User: My target is a HAD family phosphatase from Actinomycetes: MGASPTRLVVFDCDGVLVDSERLAVELDIRVLGKLGWEITREEVIERFLGRSDADVRADIETHLGRRLPGDWDEGWVDDYRRVLEEELVAVPGVAGAVAELTVRGYATCVASSGSHTKMEHTLALTGLWTWFEGRIFSATEVPHGKPAPDLFLHAAATMGFEPSACVVIEDSRYGVAAARAAHMSVVGYAGGITPPAHLADADTVITDMSDLVSAIERLST
The starting minibinder is: MSDDDERALFAEFIREVRLVLEQMPEAIEAVAARQGGKPLTPEEDEALREAFSHRLRSALERYLARR

Co-folded model of the target and the binder:
């Protein structure tokens, strides 16, 4: 017998539900330019997309040859919050996809490297919080974040599903790696800023959320 | 909580309600599109309406917990 039918859909948040990665990349370019690093959009995406804050900070400090100022994080966080409040939208088509999954009887949840506070804020700003209240999982709850499987295994166990009944929706290479390490199916979303090459290890890749439900159903067979 | 803080929370609540309601046509369209544009069945319509009713209650509960 092959894989179990999919019963749980595990959404990444940034870049999958909320279109925040585009805004974060634009902010990173501005901030790093002020610090003396004229980084390109392509370099930000290649170096930082899907990585932890600690890994990104270490990479920046190595490149600059110095430690970042103690207040660097506060300025970036404040600027990012303001940008989110002014410009953040849901990923096109995703609200419809979640509604369709719900009507078809799938369970859904969110599993993200972001904190609970950040996810509540961005999901509320985009009108998606109320789909997922009580079913949101953060890497802050587990020992190791992506690409380790801990977060996705935690989400599946808490929701009451075995990994073989789960599909992960991801837009980063580290998230795809985490899903594979968890022995879950994974749909890569390449409709935002992520280069398709970053998603090569996904079971399938979509560029439009209107294709999500059919992609999930094909994997379930 | 200051009056300005309470007004900001209420504005956030109203915006969240508007976003949820604006998503209902998108949801109906998504379900219908996968059926070749046919109307939702009574069962699909009821499930969607119940889901949105729950979402509106969740938005209210979030607002009340924060004020």
């Amino acid at each position: 017998m092959g894989a179990s039918p999919t019963r749980l859909v595990v959404f990444d948040c940034d870049g999958v539900l909320v279109d925040s990665e585009r805004l974060a990349v634009e902010l990173d370019i501005r901030v790093l330019g002020k610090l003396g690093w004229e980084i390109t959009r392509e370099e930000v995406i290649e170096r930082f997309l899907g990585r932890s804050d600690a890994d990104v900070r270490a990479d920046i400090e190595t490149h600059l040859g110095r430690r970042l100022p103690g207040d660097w994080d506060e300025g970036w966080v404040d600027d990012y919050r303001r940008v989110l409040e002014e410009e953040l939208v849901a990923v096109p088509g995703v609200a419809g996809a979640v509604a369709e999954l719900t009507v078809r009887g799938y369970a859904t949840c969110v599993a993200s490297s972001g904190s609970h506070t950040k996810m509540e804020h961005t999901l509320a700003l985009t009108g998606l919080w109320t789909w997922f209240e009580g079913r949101i999982f953060s890497a802050t709850e587990v020992p190791h974040g992506k690409p380790a499987p801990d977060l996705f295994l935690h989400a599946a166990a808490t929701m009451g599903f075995e990994p073989s009944a789960c599909v992960v929706i991801e837009d980063s290479r580290y998230g795809v790696a985490a899903a594979r390490a968890a022995h879950m199916s994974v749909v890569g979303y390449a409709g935002g800023i992520t280069p398709p090459a970053h998603l090569a290890d996904a079971d399938t890749v979509i560029t439009d959320m209107s294709d999500l439900v059919s992609a999930i159903e094909r994997l379930s067979t | 909580m200051s009056d300005d803080d309470e007004r900001a929370l209420f504005a956030e609540f109203i915006r969240e309600v508007r976003l949820v309601l604006e998503q209902m046509p998108e949801a109906i369209e998504a379900v219908a599109a996968r059926q070749g544009g046919k109307p939702l069945t009574p069962e699909e319509d009821e499930a969607l309406r119940e889901a949105f009713s729950h979402r509106l209650r969740s938005a209210l509960e979030r607002y009340l917990a924060r004020r």
How does it sit?

Advisor: Two binder helices lie across the target. On the first, L19 and Q23 meet target T126 and G127, V31 meets E100 and V103, and R34 forms salt bridges with E100 and E217. On the second, A51, F52 and R55 rest against target W131, while R62 reaches E120. All structures and outcomes here are unverified model predictions, not measurements.

User: This is our first reference. Binder E44 touches target V103; R55 hydrogen-bonds to G127 and T130. Is it true, as my colleague thinks, that E44V with R55Y binds more poorly?

Advisor: Yes, the prediction is far worse. The model cannot place this design reliably. Losing arginine's hydrogen bonds may be responsible, though E44V could contribute.

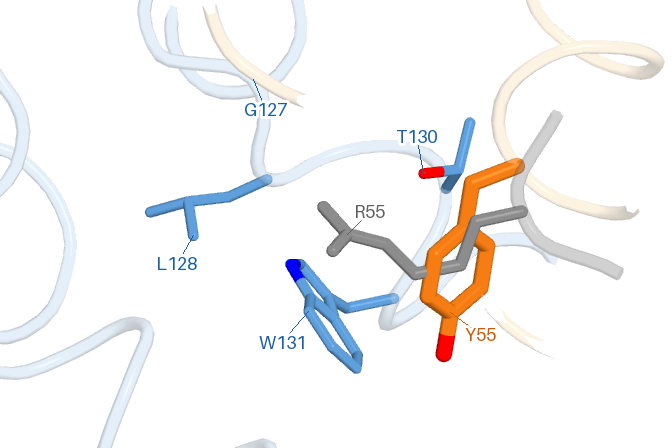
R55Y near target G127, T130 and W131, with the old side chain gray, the new one orange and target residues blue. In every panel, a dashed line is a polar contact in that particular model; the description keeps to bonds found in a majority of the models.

User: Binder E16 grazes target A124, W129 and T130; R62 contacts W129 and pairs with E120. Would E16Q with R62W leave binding unaffected?

Advisor: No, predicted binding rises, making this the reference. Q16 hydrogen-bonds to the A124 backbone, and W62 lies against W129. A neutral amide and aromatic contact plausibly outweigh the lost salt bridge, but their shares are unknown.

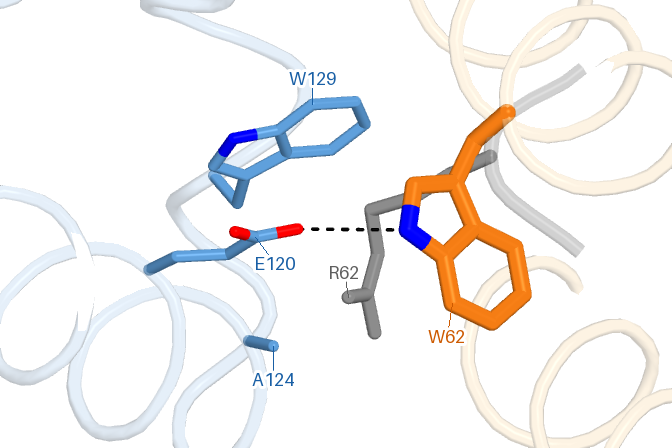
R62W near target E120, A124 and W129.

User: Binder E12 skims target A124, and E26 now only brushes A95 and G96. E12N with E26G: good idea or bad?

Advisor: Neither; predicted binding holds steady, so the reference stays. Neither new residue keeps a lasting contact, suggesting the glutamates contribute little.

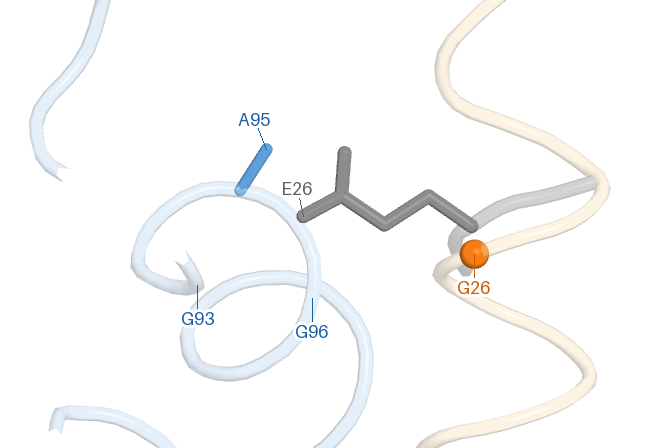
E26G near target A95 and G96.

User: Binder Q16 bonds to target A124, and V31 sits against E100 and V103. Is Q16Y with V31D predicted to be better?

Advisor: No, far worse. Y16 gains hydrogen bonds to G127, W129 and T130, but the binder shifts, and D31 leaves V103 while sitting close to E100. Repulsion between those acids is a likely cost, although the bulky tyrosine could also displace the binder.

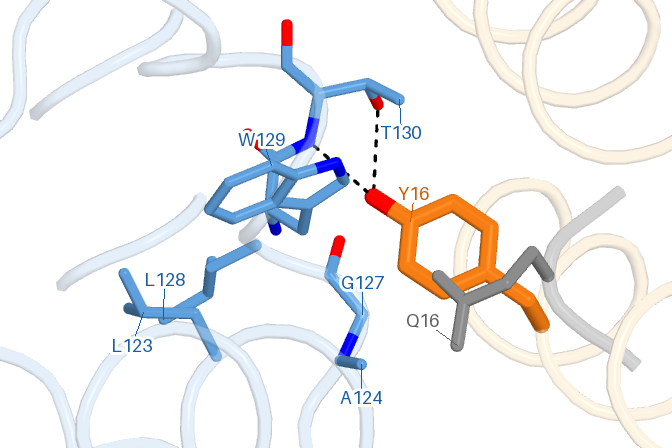
Q16Y near target A124, G127, W129 and T130.

User: Binder R15 hydrogen-bonds to the target backbone at A124 and L125; R66 pairs with E120. What does R15H with R66D do?

Advisor: It weakens predicted binding. H15 only grazes L125, and D66 has no stable partner. Both probably lack the reach and positive charge that suit backbone oxygens and glutamate.

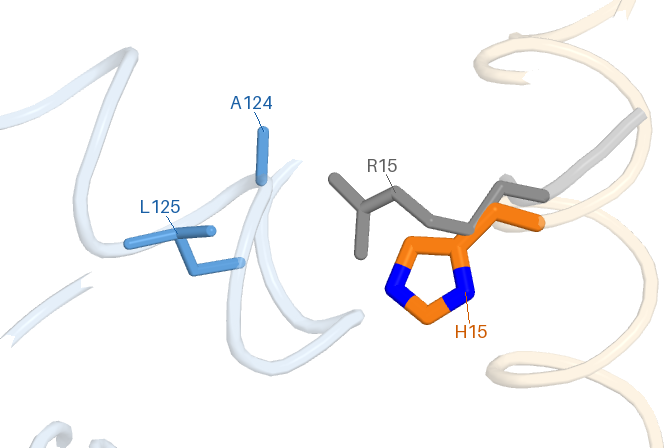
R15H near target A124 and L125.

User: Binder Q23 bonds to the target backbone at T126 and G127, and R55 to G127 and T130. Is Q23W with R55G a weaker or stronger partner?

Advisor: Much weaker, it appears, with no dependable binding arrangement. Both mutations remove hydrogen-bonding groups around G127, and glycine may also loosen the helix. Either could be the cause.

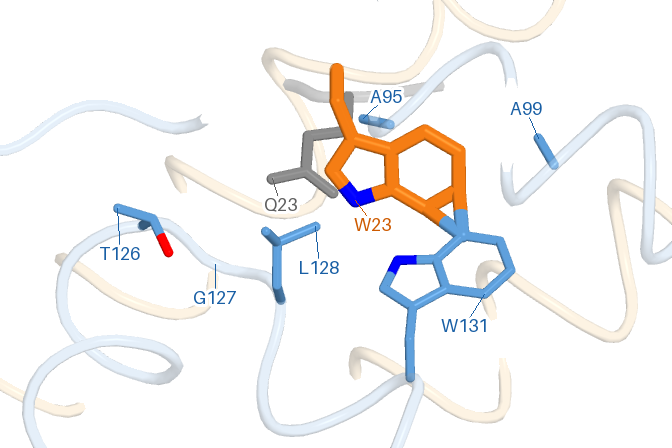
Q23W near target A95, T126, G127 and W131.

User: Binder A27 lightly touches target A99, while V31 meets E100 and V103. Is my colleague right that A27G with V31I binds more poorly?

Advisor: No, it is predicted to bind more strongly and becomes the reference. I31 keeps the same partners, G27 skims G96 and A99, and binder R34 gains a hydrogen bond to S214. Isoleucine may fill the space better, or glycine may let the helix settle closer.

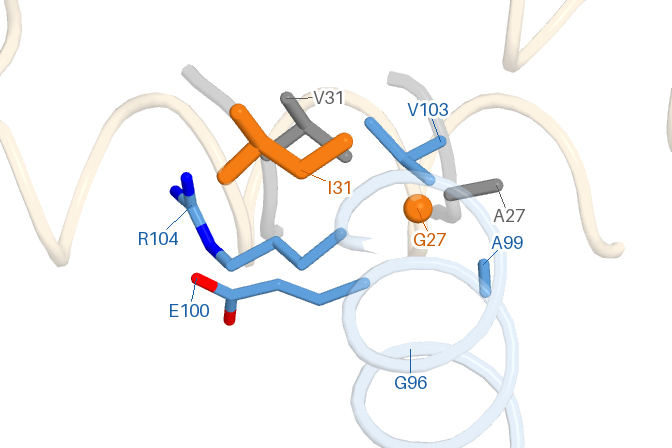
V31I and A27G near target G96, A99, E100 and V103.

User: Binder Q35 brushes target R104, and A47 rests on V103. Would Q35I with A47M leave binding unchanged?

Advisor: No, predicted binding drops sharply. I35 makes no lasting contact, M47 still meets V103, and binder Q23 loses its bond to G127. These modest changes do not clearly explain so large a drop.

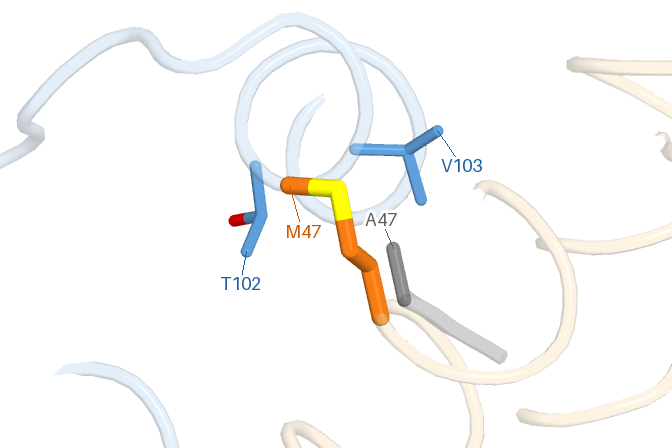
A47M near target T102 and V103.

User: Binder E12 hardly reaches target A124, and E26 only skims A95 and G96. Is E12L with E26Q a good idea?

Advisor: Yes, predicted affinity rises, and this becomes the reference. L12 nestles against A124 and L125, and binder R15 gains backbone hydrogen bonds to E85 and L88, although Q16 and Q23 lose theirs to A124 and G127. Q26 remains peripheral, so leucine's hydrophobic contact is the likelier, though unproven, explanation.

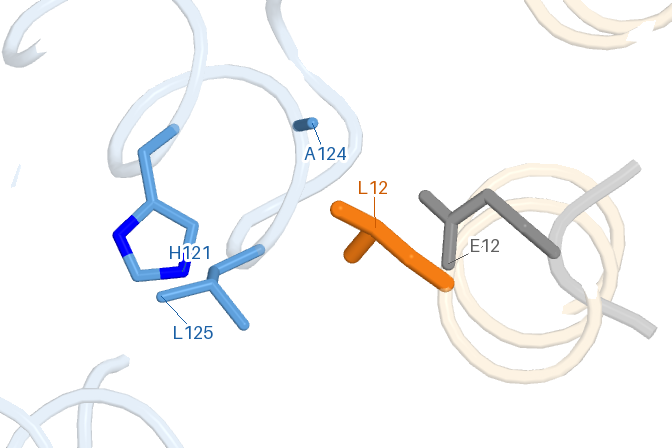
E12L near target H121, A124 and L125.

User: Binder Q23 touches target A95 and bonds to the T126 backbone; A47 meets V103. Is Q23P with A47K the better binder?

Advisor: No, it is predicted to be far worse. P23 loses those contacts, and proline probably distorts the helix. K47 still touches V103, but a charge beside that nonpolar side chain may also cost something.

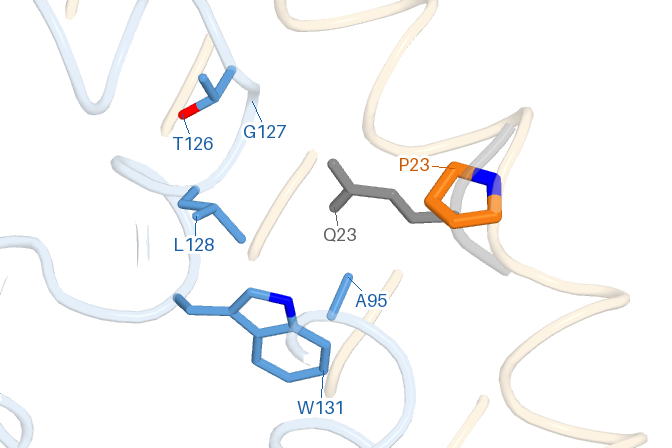
Q23P near target A95, T126 and G127.

User: Binder R34 pairs with target E100 and E217, touches V213 and bonds to S214; R66 pairs with E120. What does R34K with R66Q do to binding?

Advisor: The model expects it to weaken. K34 keeps E100 and bonds to the S210 backbone, but loses its other partners. Q66 trades a salt bridge for a hydrogen bond. Arginine's broad charged tip seems useful at one or both sites.

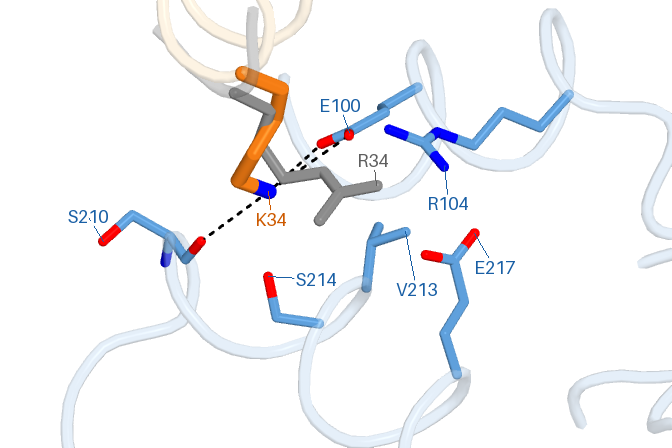
R34K near target E100, S210, V213, S214 and E217.

User: Binder L12 lies against target A124 and L125, and A30 against G96. Is L12Y with A30E weaker or stronger?

Advisor: Far weaker, by prediction. Y12 contacts H121 and L125, while binder R15 loses its bonds to E85 and L88. E30 sits near the like-charged E100. A disturbed R15 and charge repulsion are both plausible costs.

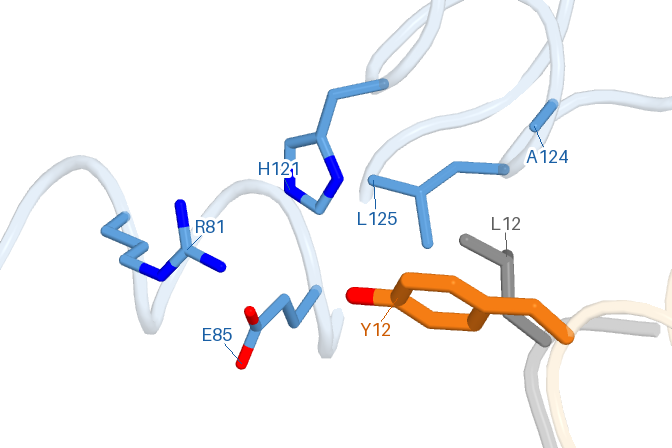
L12Y near target E85, H121, A124 and L125.

User: Binder R15 bonds to the target backbone at E85, L88 and L125; A30 touches G96. My colleague expects R15F with A30V to bind more poorly. Is that so?

Advisor: Yes, much more poorly in the model. F15 touches L125 but cannot donate those hydrogen bonds. V30 keeps G96, while binder R34 loses V213 and S214, so the trouble may lie at both sites.

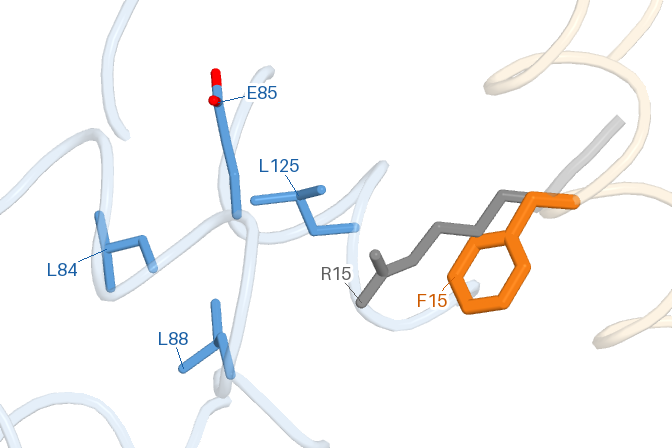
R15F near target E85, L88 and L125.

User: Binder A30 meets target G96, and A47 meets V103. Would A30H with A47I leave binding unaffected?

Advisor: Yes, predicted binding is essentially the same, and the reference stays. H30 adds a hydrogen bond to E100, and I47 keeps V103. Evidently these positions can take some larger residues, so size alone is unlikely to explain the earlier drops.

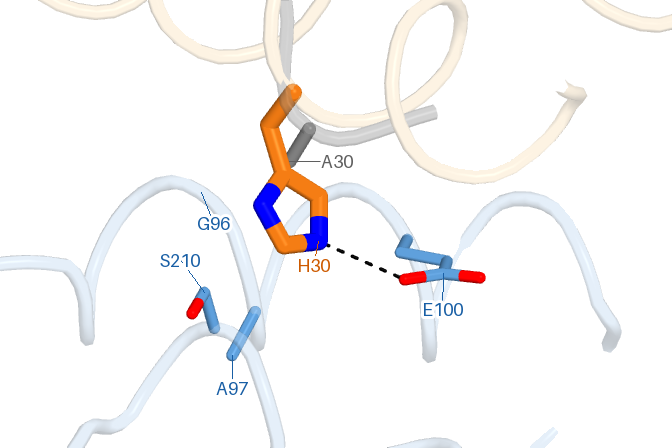
A30H near target G96 and E100.

User: Binder L19 covers target T126 and G127, and R66 pairs with E120. L19Q with R66Q: good or bad?

Advisor: Predicted binding drops. Q19 keeps the same neighbours but is more polar, and Q66 again offers E120 only a hydrogen bond. Every design replacing R66 fares worse, which hints that its charge matters, though it never changes alone.

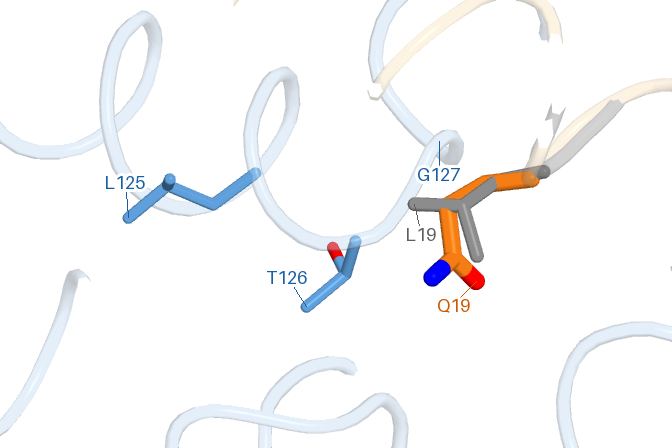
L19Q near target T126 and G127.

User: Which design is best overall, and what does this target want?

Advisor: The best carries E12L, E16Q, E26Q, A27G, V31I and R62W. It is predicted to bind far better than the start, with a confidently modelled interface.
Its sequence is: MSDDDERALFALFIRQVRLVLEQMPQGIEAIAARQGGKPLTPEEDEALREAFSHRLRSALEWYLARR

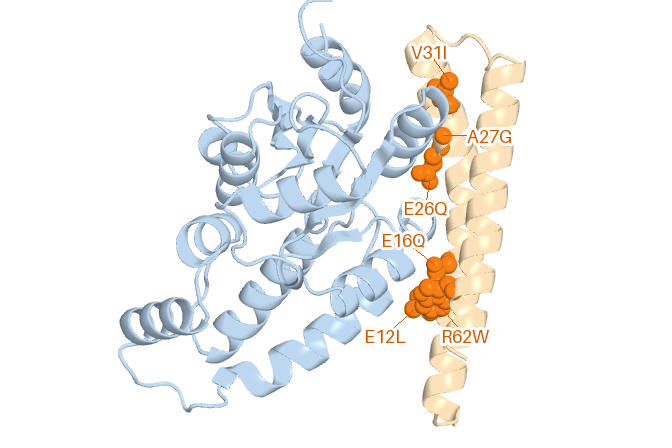
The final complex, with the target pale blue, the binder pale orange and side chains differing from the start as orange spheres.

User: What should I keep and avoid?

Advisor: The predictions favor hydrophobic binder side chains over the target's nonpolar patches: L12 at A124 and L125, L19 at T126 and G127, I31 at V103, and W62 at W129. Binder A51 and F52 cover W131, though neither is varied here.

They also favor long hydrogen-bond donors. Binder R15 and Q23 reach exposed target backbone, R55 engages G127 and T130, R34 bridges E100 and E217, and R66 pairs with E120. Neutral glutamine at binder 16 and glycine at 27 accompany gains, while 26 seems tolerant.

They argue against acids at binder 30 or 31 beside target E100, proline or tryptophan at 23, tyrosine at 12, methionine or lysine at 47, and replacing those arginines. Since the mutations come in pairs, each single-position preference remains an inference.